# Mutations in a minibinder against a Streptomyces recombinase-domain protein

The target was a resolvase/invertase-type recombinase catalytic domain-containing protein from Streptomyces.

Target sequence: MHDIPLTPTGLVRLDAATTAVALYACDPDPDVVRGMLAAAAAVATGHGWKTAADGTVSDDCLLTQTPRTRPGWERVRSLAEQRRIHLVVVPAFGHIGFTLDEWLAEQRFLHRHGVSVATVEPMLDAFLAGAAR

Starting binder sequence: SREEIKFAVMAIMLVLKNHGESISLDEIREKAREDQGISDEIFDAAIEVIEERGFKTLAEFVRAVL

This is the structural model for those sequences.
Amino acid sequence: MHDIPLTPTGLVRLDAATTAVALYACDPDPDVVRGMLAAAAAVATGHGWKTAADGTVSDDCLLTQTPRTRPGWERVRSLAEQRRIHLVVVPAFGHIGFTLDEWLAEQRFLHRHGVSVATVEPMLDAFLAGAAR
Amino acid sequence: SREEIKFAVMAIMLVLKNHGESISLDEIREKAREDQGISDEIFDAAIEVIEERGFKTLAEFVRAVL
């Protein structure tokens, strides 16, 4: 298992040929979900990442619903536990946790299983990486 | 922590996107604390990160990131 170095863009650089991702979005409107998943898929395609089998996942809920009660998010957690993905691509940070405590809990769970989070907005990750130095 | 600061920067961005330039820094702080559980300490650290990147206003930050 290799250490995954941070890059100047703020994302952990992964070998695209072996990178498996999940795409996740939640919204009560199925048309909004479809658009968000399409944007996440475009991010993965742009990096050469492969979507895992059954890795396109959604929920029909507001962002404020606790992640542990979302059936789609439970599937994402299951993929992470099985070590079938290395990344979850979401439209924005709030899709995995609306409050700081919820977000940290899900981030830490994913990280324990070797899974990082990327957002449709990769400029933010580069911005944060530069400032974190 | 770095992850807490990352969340706070993203949360500030979300509040600004939803409310535009009419919302004050004090109002953003309150929404971050009340709605998302972000302490004043973490909020201040997030503001420092935004300022270190050279943005003069939070509107500039949102336009540059989003």
């Amino acid at each position: 298992m290799h250490d995954i170095p941070l890059t100047p863009t703020g994302l952990v650089r992964l070998d695209a040929a072996t990178t498996a991702v999940a795409l996740y979005a939640c919204d009560p409107d199925p048309d909004v979900v479809r658009g968000m998943l399409a944007a996440a898929a475009a991010v993965a395609t742009g990096h050469g990442w492969k979507t895992a089998a059954d890795g396109t996942v959604s929920d029909d809920c507001l962002l404020t619903q606790t992640p542990r009660t979302r059936p789609g998010w439970e599937r994402v957690r299951s993929l992470a536990e099985q070590r079938r993905i290395h990344l979850v691509v979401v439209p924005a940070f709030g899709h995995i946790g609306f409050t700081l405590d919820e977000w940290l809990a899900e981030q830490r769970f994913l990280h324990r299983h070797g899974v990082s989070v990327a957002t449709v907005e990769p400029m933010l990750d580069a911005f944060l990486a530069g400032a974190a130095r | 922590s770095r992850e807490e600061i990352k969340f706070a920067v993203m949360a500030i961005m979300l509040v600004l996107k939803n409310h535009g330039e009419s919302i004050s820094l004090d109002e953003i702080r309150e929404k971050a604390r009340e709605d998302q559980g972000i302490s004043d300490e973490i909020f201040d650290a997030a503001i420092e990160v935004i300022e270190e990147r050279g943005f003069k206003t939070l509107a500039e930050f949102v336009r540059a990131v989003l």

All structures and outcomes here were computed, and none was checked by experiment.

## Ala11Val

Ala11Val, in the binder's first helix, left the prediction essentially level. Alanine had only grazed target Phe93, and the larger valine found no steady partner. The pose shifted, bringing binder Lys6 against target Phe93 while binder Gln36 lost its hydrogen bond to the backbone of target Phe98. Those changes may have offset each other, and the starting design remained the parent sequence.

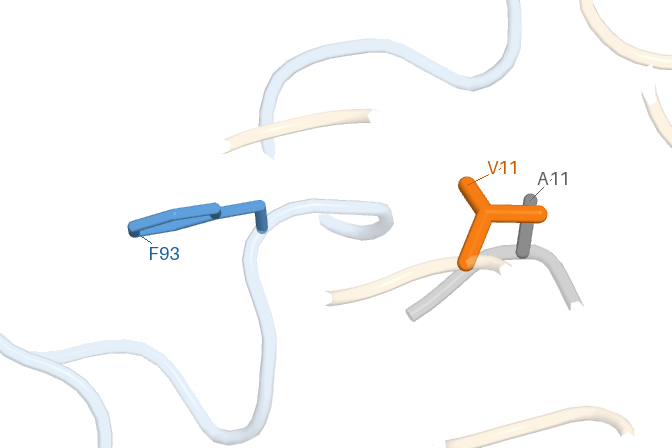
Ala11Val is shown beside target Phe93, with the old side chain gray, the new one orange and the target blue. Each close-up shows one of several predicted models, with close polar atoms joined by dashes; some don't hold up in repeat predictions, and the text doesn't count them.

## Glu4Ser and Gln36Ile

The variant combining Glu4Ser and Gln36Ile came out behind in the prediction. Glu4, in helix 1, had rested against target Leu100. Gln36, in helix 2, had packed on target Phe98 and hydrogen-bonded to its backbone, with a main-chain hydrogen bond to target Leu100 as well. Serine offers less surface and isoleucine has no amide, so either could have been responsible, but there was no reliable pose to inspect.

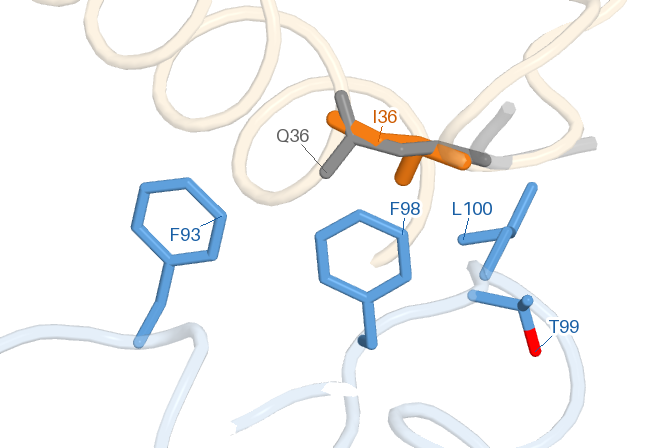
Gln36Ile is overlaid on the parent's pose near target Phe93, Phe98, Thr99 and Leu100.

## Phe7Arg

Phe7Arg was expected to reduce affinity. From helix 1, the phenyl ring had nestled among target Phe93, Thr99, Leu100 and Trp103. The variant could not be placed with confidence, plausibly because this largely nonpolar pocket offered little to compensate for burying a charge.

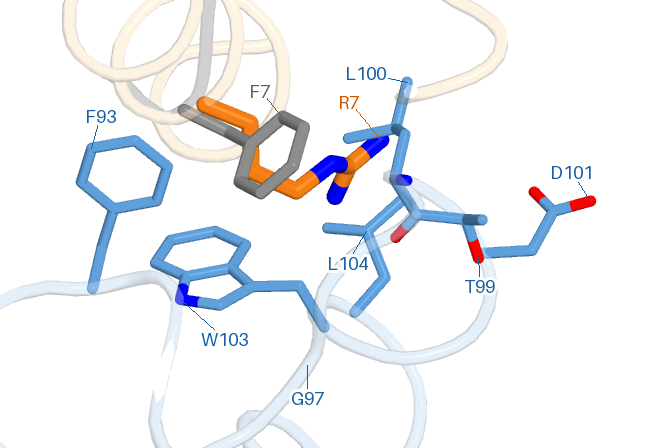
Phe7Arg is superimposed on the parent's pose among target Phe93, Thr99, Leu100 and Trp103.

## Ile38Ser

With Ile38Ser, the modelled interface deteriorated. Ile38 lay in the binder loop after helix 2 and had no steady contact with the target, yet the variant's pose became uncertain. The contacts did not explain this, although isoleucine may have supported the binder's own fold.

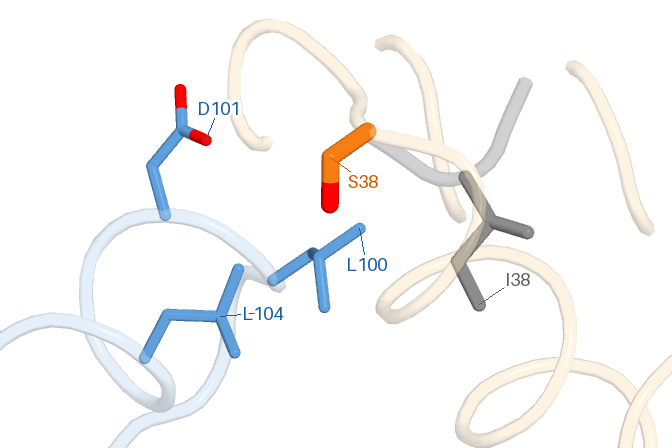
Ile38Ser is laid onto the parent's pose, with target Leu100, Asp101 and Leu104 drawn.

## Leu14Tyr and Ile38Thr

Together, Leu14Tyr and Ile38Thr fell behind the parent sequence in the prediction. Leu14, in helix 1, had leaned on target Phe93, whereas Ile38 had no lasting target partner. No dependable pose emerged. Tyrosine may have been too bulky, but a polar residue at position 38 had already been unfavorable alone, so neither mutation could be singled out.

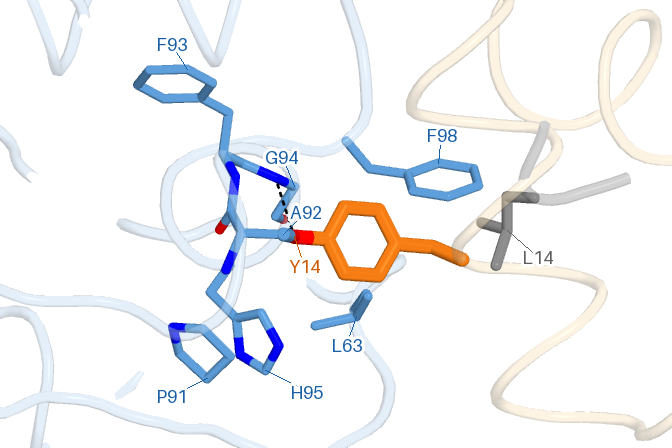
Leu14Tyr appears with target residues including Ala92, Phe93 and Phe98.

## Val9Ser and Arg53Phe

Pairing Val9Ser with Arg53Phe lowered the expected affinity. Val9, in helix 1, had touched target Leu128, and Arg53, in helix 3, had lain against target Phe127. Serine would give up hydrophobic surface, and phenylalanine would replace a flexible, charged side chain with a rigid ring. The variant's placement was uncertain, and the two effects could not be separated.

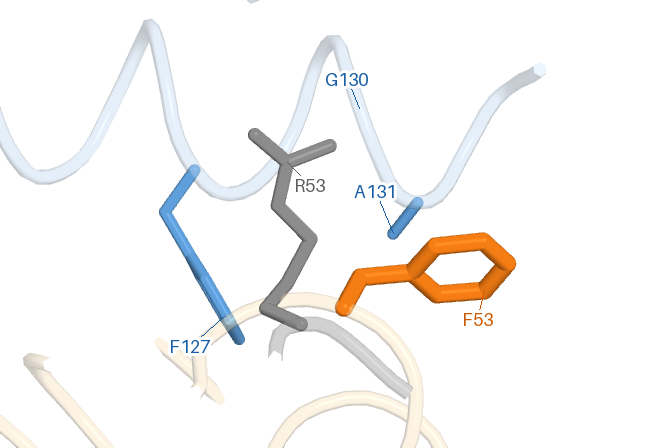
Arg53Phe is shown near target Phe127, Gly130 and Ala131.

## Phe7Ala and Ile50Leu

The modelled interface worsened with Phe7Ala and Ile50Leu, and no convincing pose was found. Alanine would leave the pocket around target Phe93 and Trp103 mostly empty. That seemed the likelier cause, since Ile50 in helix 3 had only brushed target Phe127, but neither mutation was tried alone.

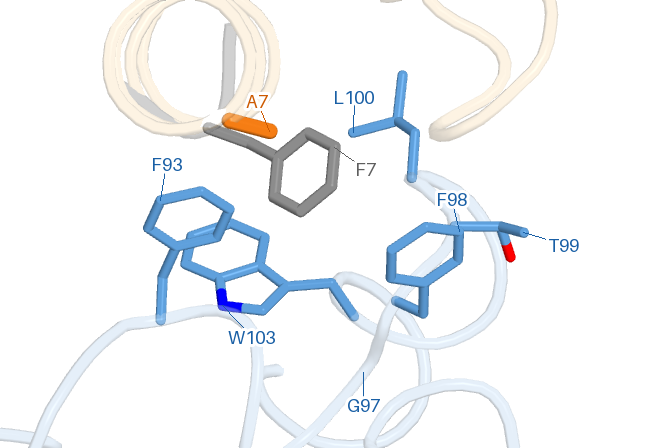
Phe7Ala is overlaid on the parent's pose among target Phe93, Thr99, Leu100 and Trp103.

## Met13Tyr and Leu66Gln

The variant carrying Met13Tyr and Leu66Gln came out far ahead in the prediction and became the parent sequence. Met13, in helix 1, had scarcely reached target Leu124, whereas tyrosine packed against it. Position 66, at the binder's C-terminus, made no steady target contact before or after.

Elsewhere, binder Glu3 gained contact with target Gln107, and binder Met10 with target Ala92 and Thr119. The broad aromatic ring may have helped seat the whole helix, although an indirect contribution from Gln66 could not be excluded.

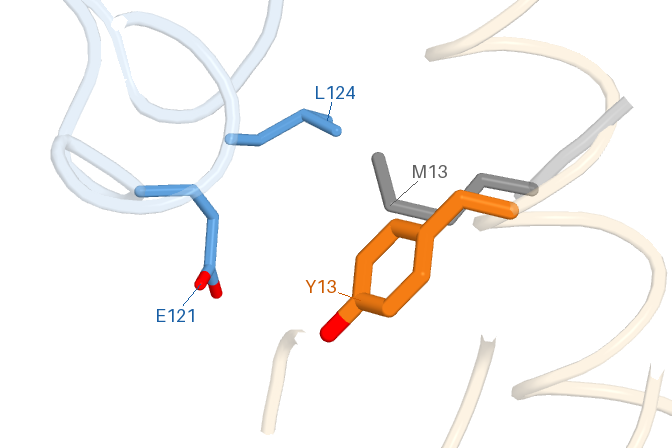
Met13Tyr is shown beside target Glu121 and Leu124.

## Lys6Val

On the new parent sequence, Lys6Val was expected to reduce affinity sharply. Lys6, in helix 1, had spanned target Phe93 and Leu128, but valine reached only Leu128. Binder Glu3 and Met10 lost target Gln107 and Thr119, respectively, although binder Arg53 picked up target Ala131. Lysine's long hydrocarbon stem can serve as a packing surface, and a short, branched residue was probably a poor substitute.

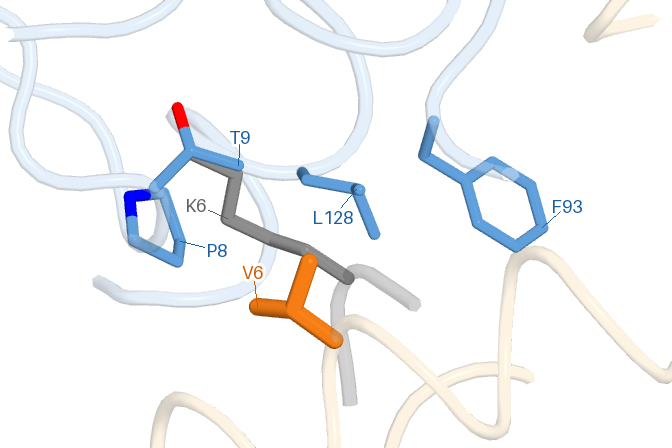
Lys6Val appears with target Pro8, Thr9, Phe93 and Leu128.

## Arg53Glu

Arg53Glu came out behind in the prediction. In this parent, the arginine both packed against target Phe127 and hydrogen-bonded to its backbone. Glutamate kept the packing, but a carboxylate cannot donate a hydrogen bond to a carbonyl, which may explain the decline. Binder Glu3 also switched from target Gln107 to Trp103.

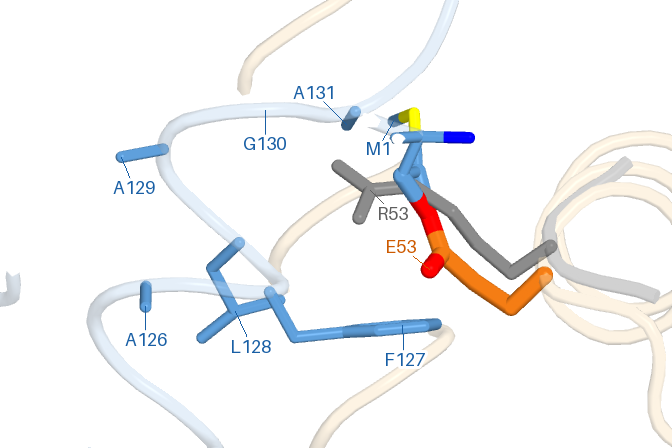
Arg53Glu is shown with target residues including Phe127, Gly130 and Ala131.

## Leu14Gln

The modelled interface improved greatly with Leu14Gln, which joined Tyr13 and Gln66 in the parent sequence. Leu14 had by now been making only glancing contact with target Ala92, and glutamine settled against that residue. A slimmer side chain with a polar tip may have suited the site better, though so modest a contact change did not fully explain the size of the gain.

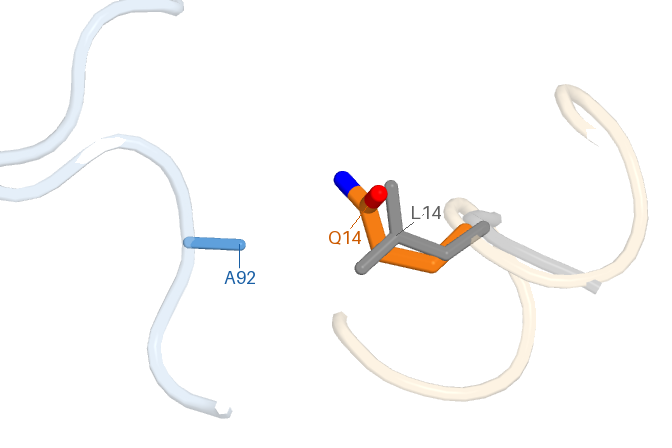
Leu14Gln is shown next to target Ala92.

## Val9Ala and Gln36Ile

Combining Val9Ala with Gln36Ile put the variant far behind in the prediction, with no trustworthy pose. Binder Val9 had contacted target Phe127 and Leu128, while Gln36 had held the target backbone at Phe98 and Leu100. Trimming the valine and removing the amide could have loosened two separate patches. Both positions had featured in earlier unfavorable pairs, but neither was changed alone.

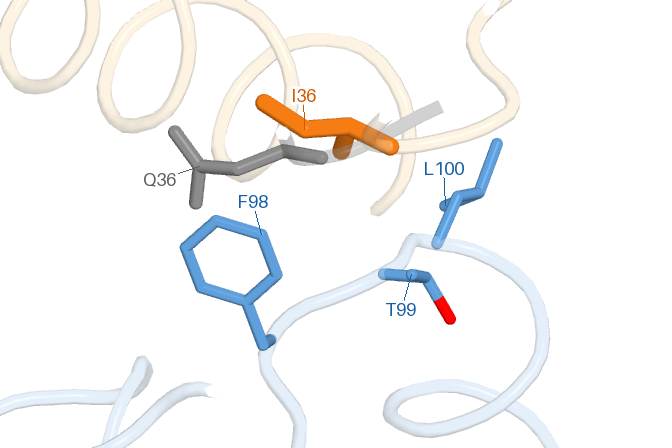
Gln36Ile appears beside target Phe98, Thr99 and Leu100.

## Lys6Ile

Lys6Ile made the modelled interface deteriorate markedly. Isoleucine kept the contact with target Leu128 and added target Leu6, and binder Arg53 gained target Ala131. Along helix 1, however, Glu3, Phe7 and Val9 lost their respective contacts with target Gln107, Phe93 and Phe127. As with valine, a β-branched residue here seemed to disturb the seating of the helix.

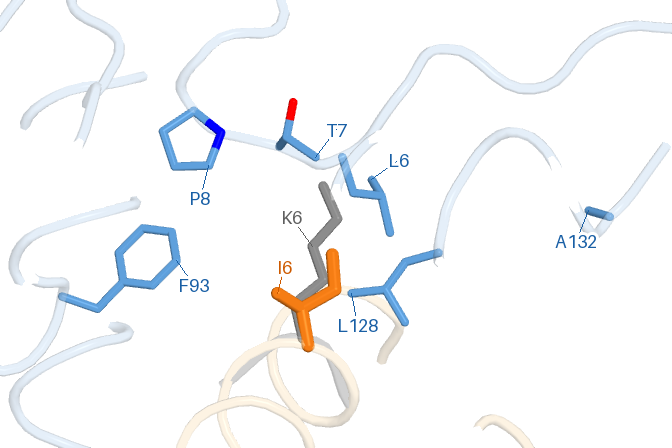
Lys6Ile is shown with target residues including Leu6, Phe93 and Leu128.

## Phe7Tyr

A large drop in affinity was predicted for Phe7Tyr. Tyrosine retained the packing with target Phe93, Thr99, Leu100 and Trp103 and added hydrogen bonds to the target backbone at Gly97 and Phe98, so the contacts did not account for the result. Perhaps stripping water from the hydroxyl cost more than those bonds returned.

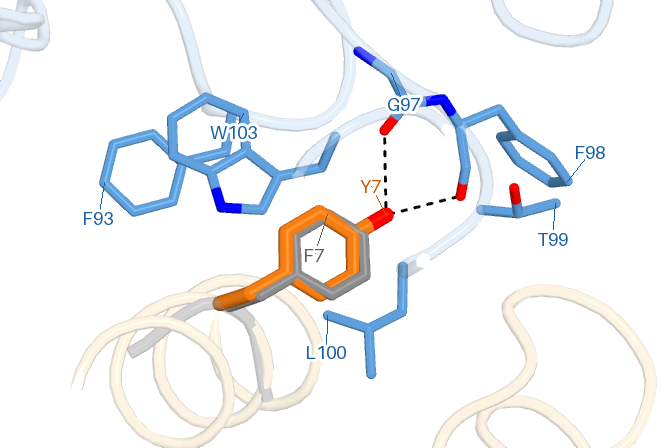
Phe7Tyr appears among target Phe93, Gly97, Phe98, Thr99, Leu100 and Trp103.

## Arg53Lys

Arg53Lys left the expected affinity about the same, and the parent sequence kept its arginine. That residue had packed against target Phe127 and Gly130 and hydrogen-bonded to the backbone of both. Lysine lost those bonds and lay against target Phe127 and Ala131, while binder Arg2 gained a hydrogen bond to the backbone of target Ala129. Taken with the glutamate result, this suggested that a long, positive side chain mattered more than any particular hydrogen bond.

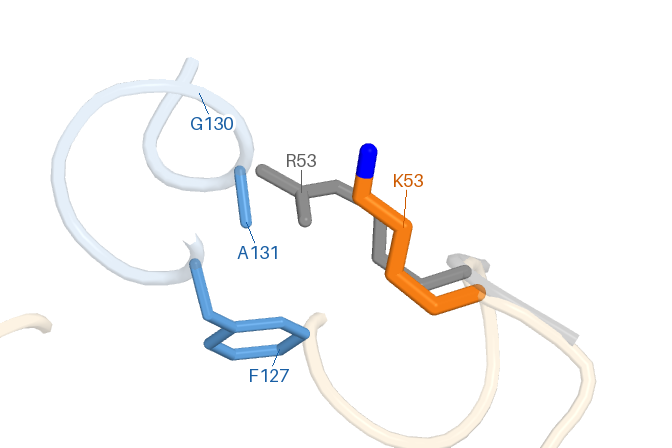
Arg53Lys is shown near target Phe127, Gly130 and Ala131.

## Phe7Thr

Phe7Thr trailed the parent sequence by a wide margin in the prediction and could not be positioned reliably. Small and polar, threonine presumably could not replace the ring's packing against target Phe93, Thr99, Leu100 and Trp103.

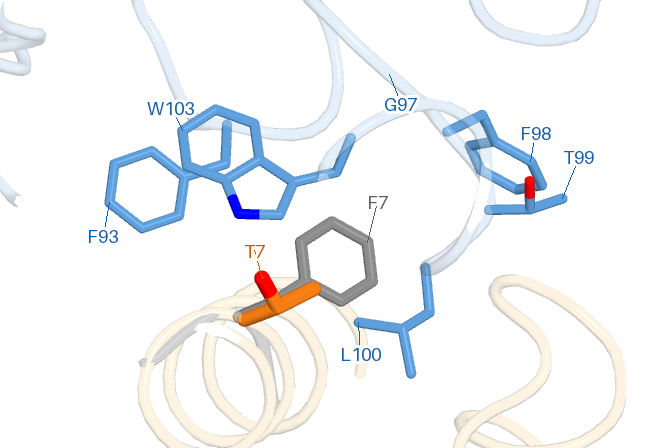
Phe7Thr is laid onto the parent's pose among target Phe93, Thr99, Leu100 and Trp103.

## Met13Tyr, Leu14Gln and Leu66Gln together

The best design overall carried Met13Tyr, Leu14Gln and Leu66Gln. It came out far ahead of the start in the prediction, with a confidently modelled interface.

Final binder sequence: SREEIKFAVMAIYQVLKNHGESISLDEIREKAREDQGISDEIFDAAIEVIEERGFKTLAEFVRAVQ

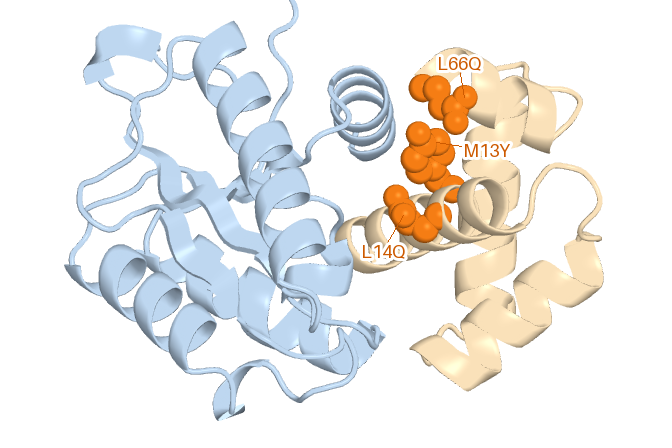
The whole final complex is shown with the target pale blue, the binder pale orange and the side chains that differ from the start as orange spheres.

The predictions favored an interface carried mainly by binder helix 1. Phenylalanine at position 7 filled the pocket formed by target Phe93, Thr99, Leu100 and Trp103, while the long Lys6 and nonpolar Val9 and Met10 covered target Ala92, Leu124, Phe127 and Leu128. Further along, glutamine was preferred at position 14, against target Ala92. Binder Tyr13, introduced only alongside Gln66, packed on target Leu124 and hydrogen-bonded to target Glu121, which also formed a salt bridge with binder Lys17.

Two patches supported that helix. Binder Asp35 and Gln36 met target Phe98, with the glutamine bonding to its backbone. Binder Val49, Phe55, Phe61 and Val65 surrounded target Phe127 with hydrophobic surface, beside position 53, where arginine or lysine served about equally.

The predictions disfavored a charged, small or hydroxyl-bearing residue at binder position 7, β-branching at 6, glutamate at 53 and serine in place of Ile38. On the weaker evidence of paired mutations, they also favored leaving Val9 and Gln36 intact.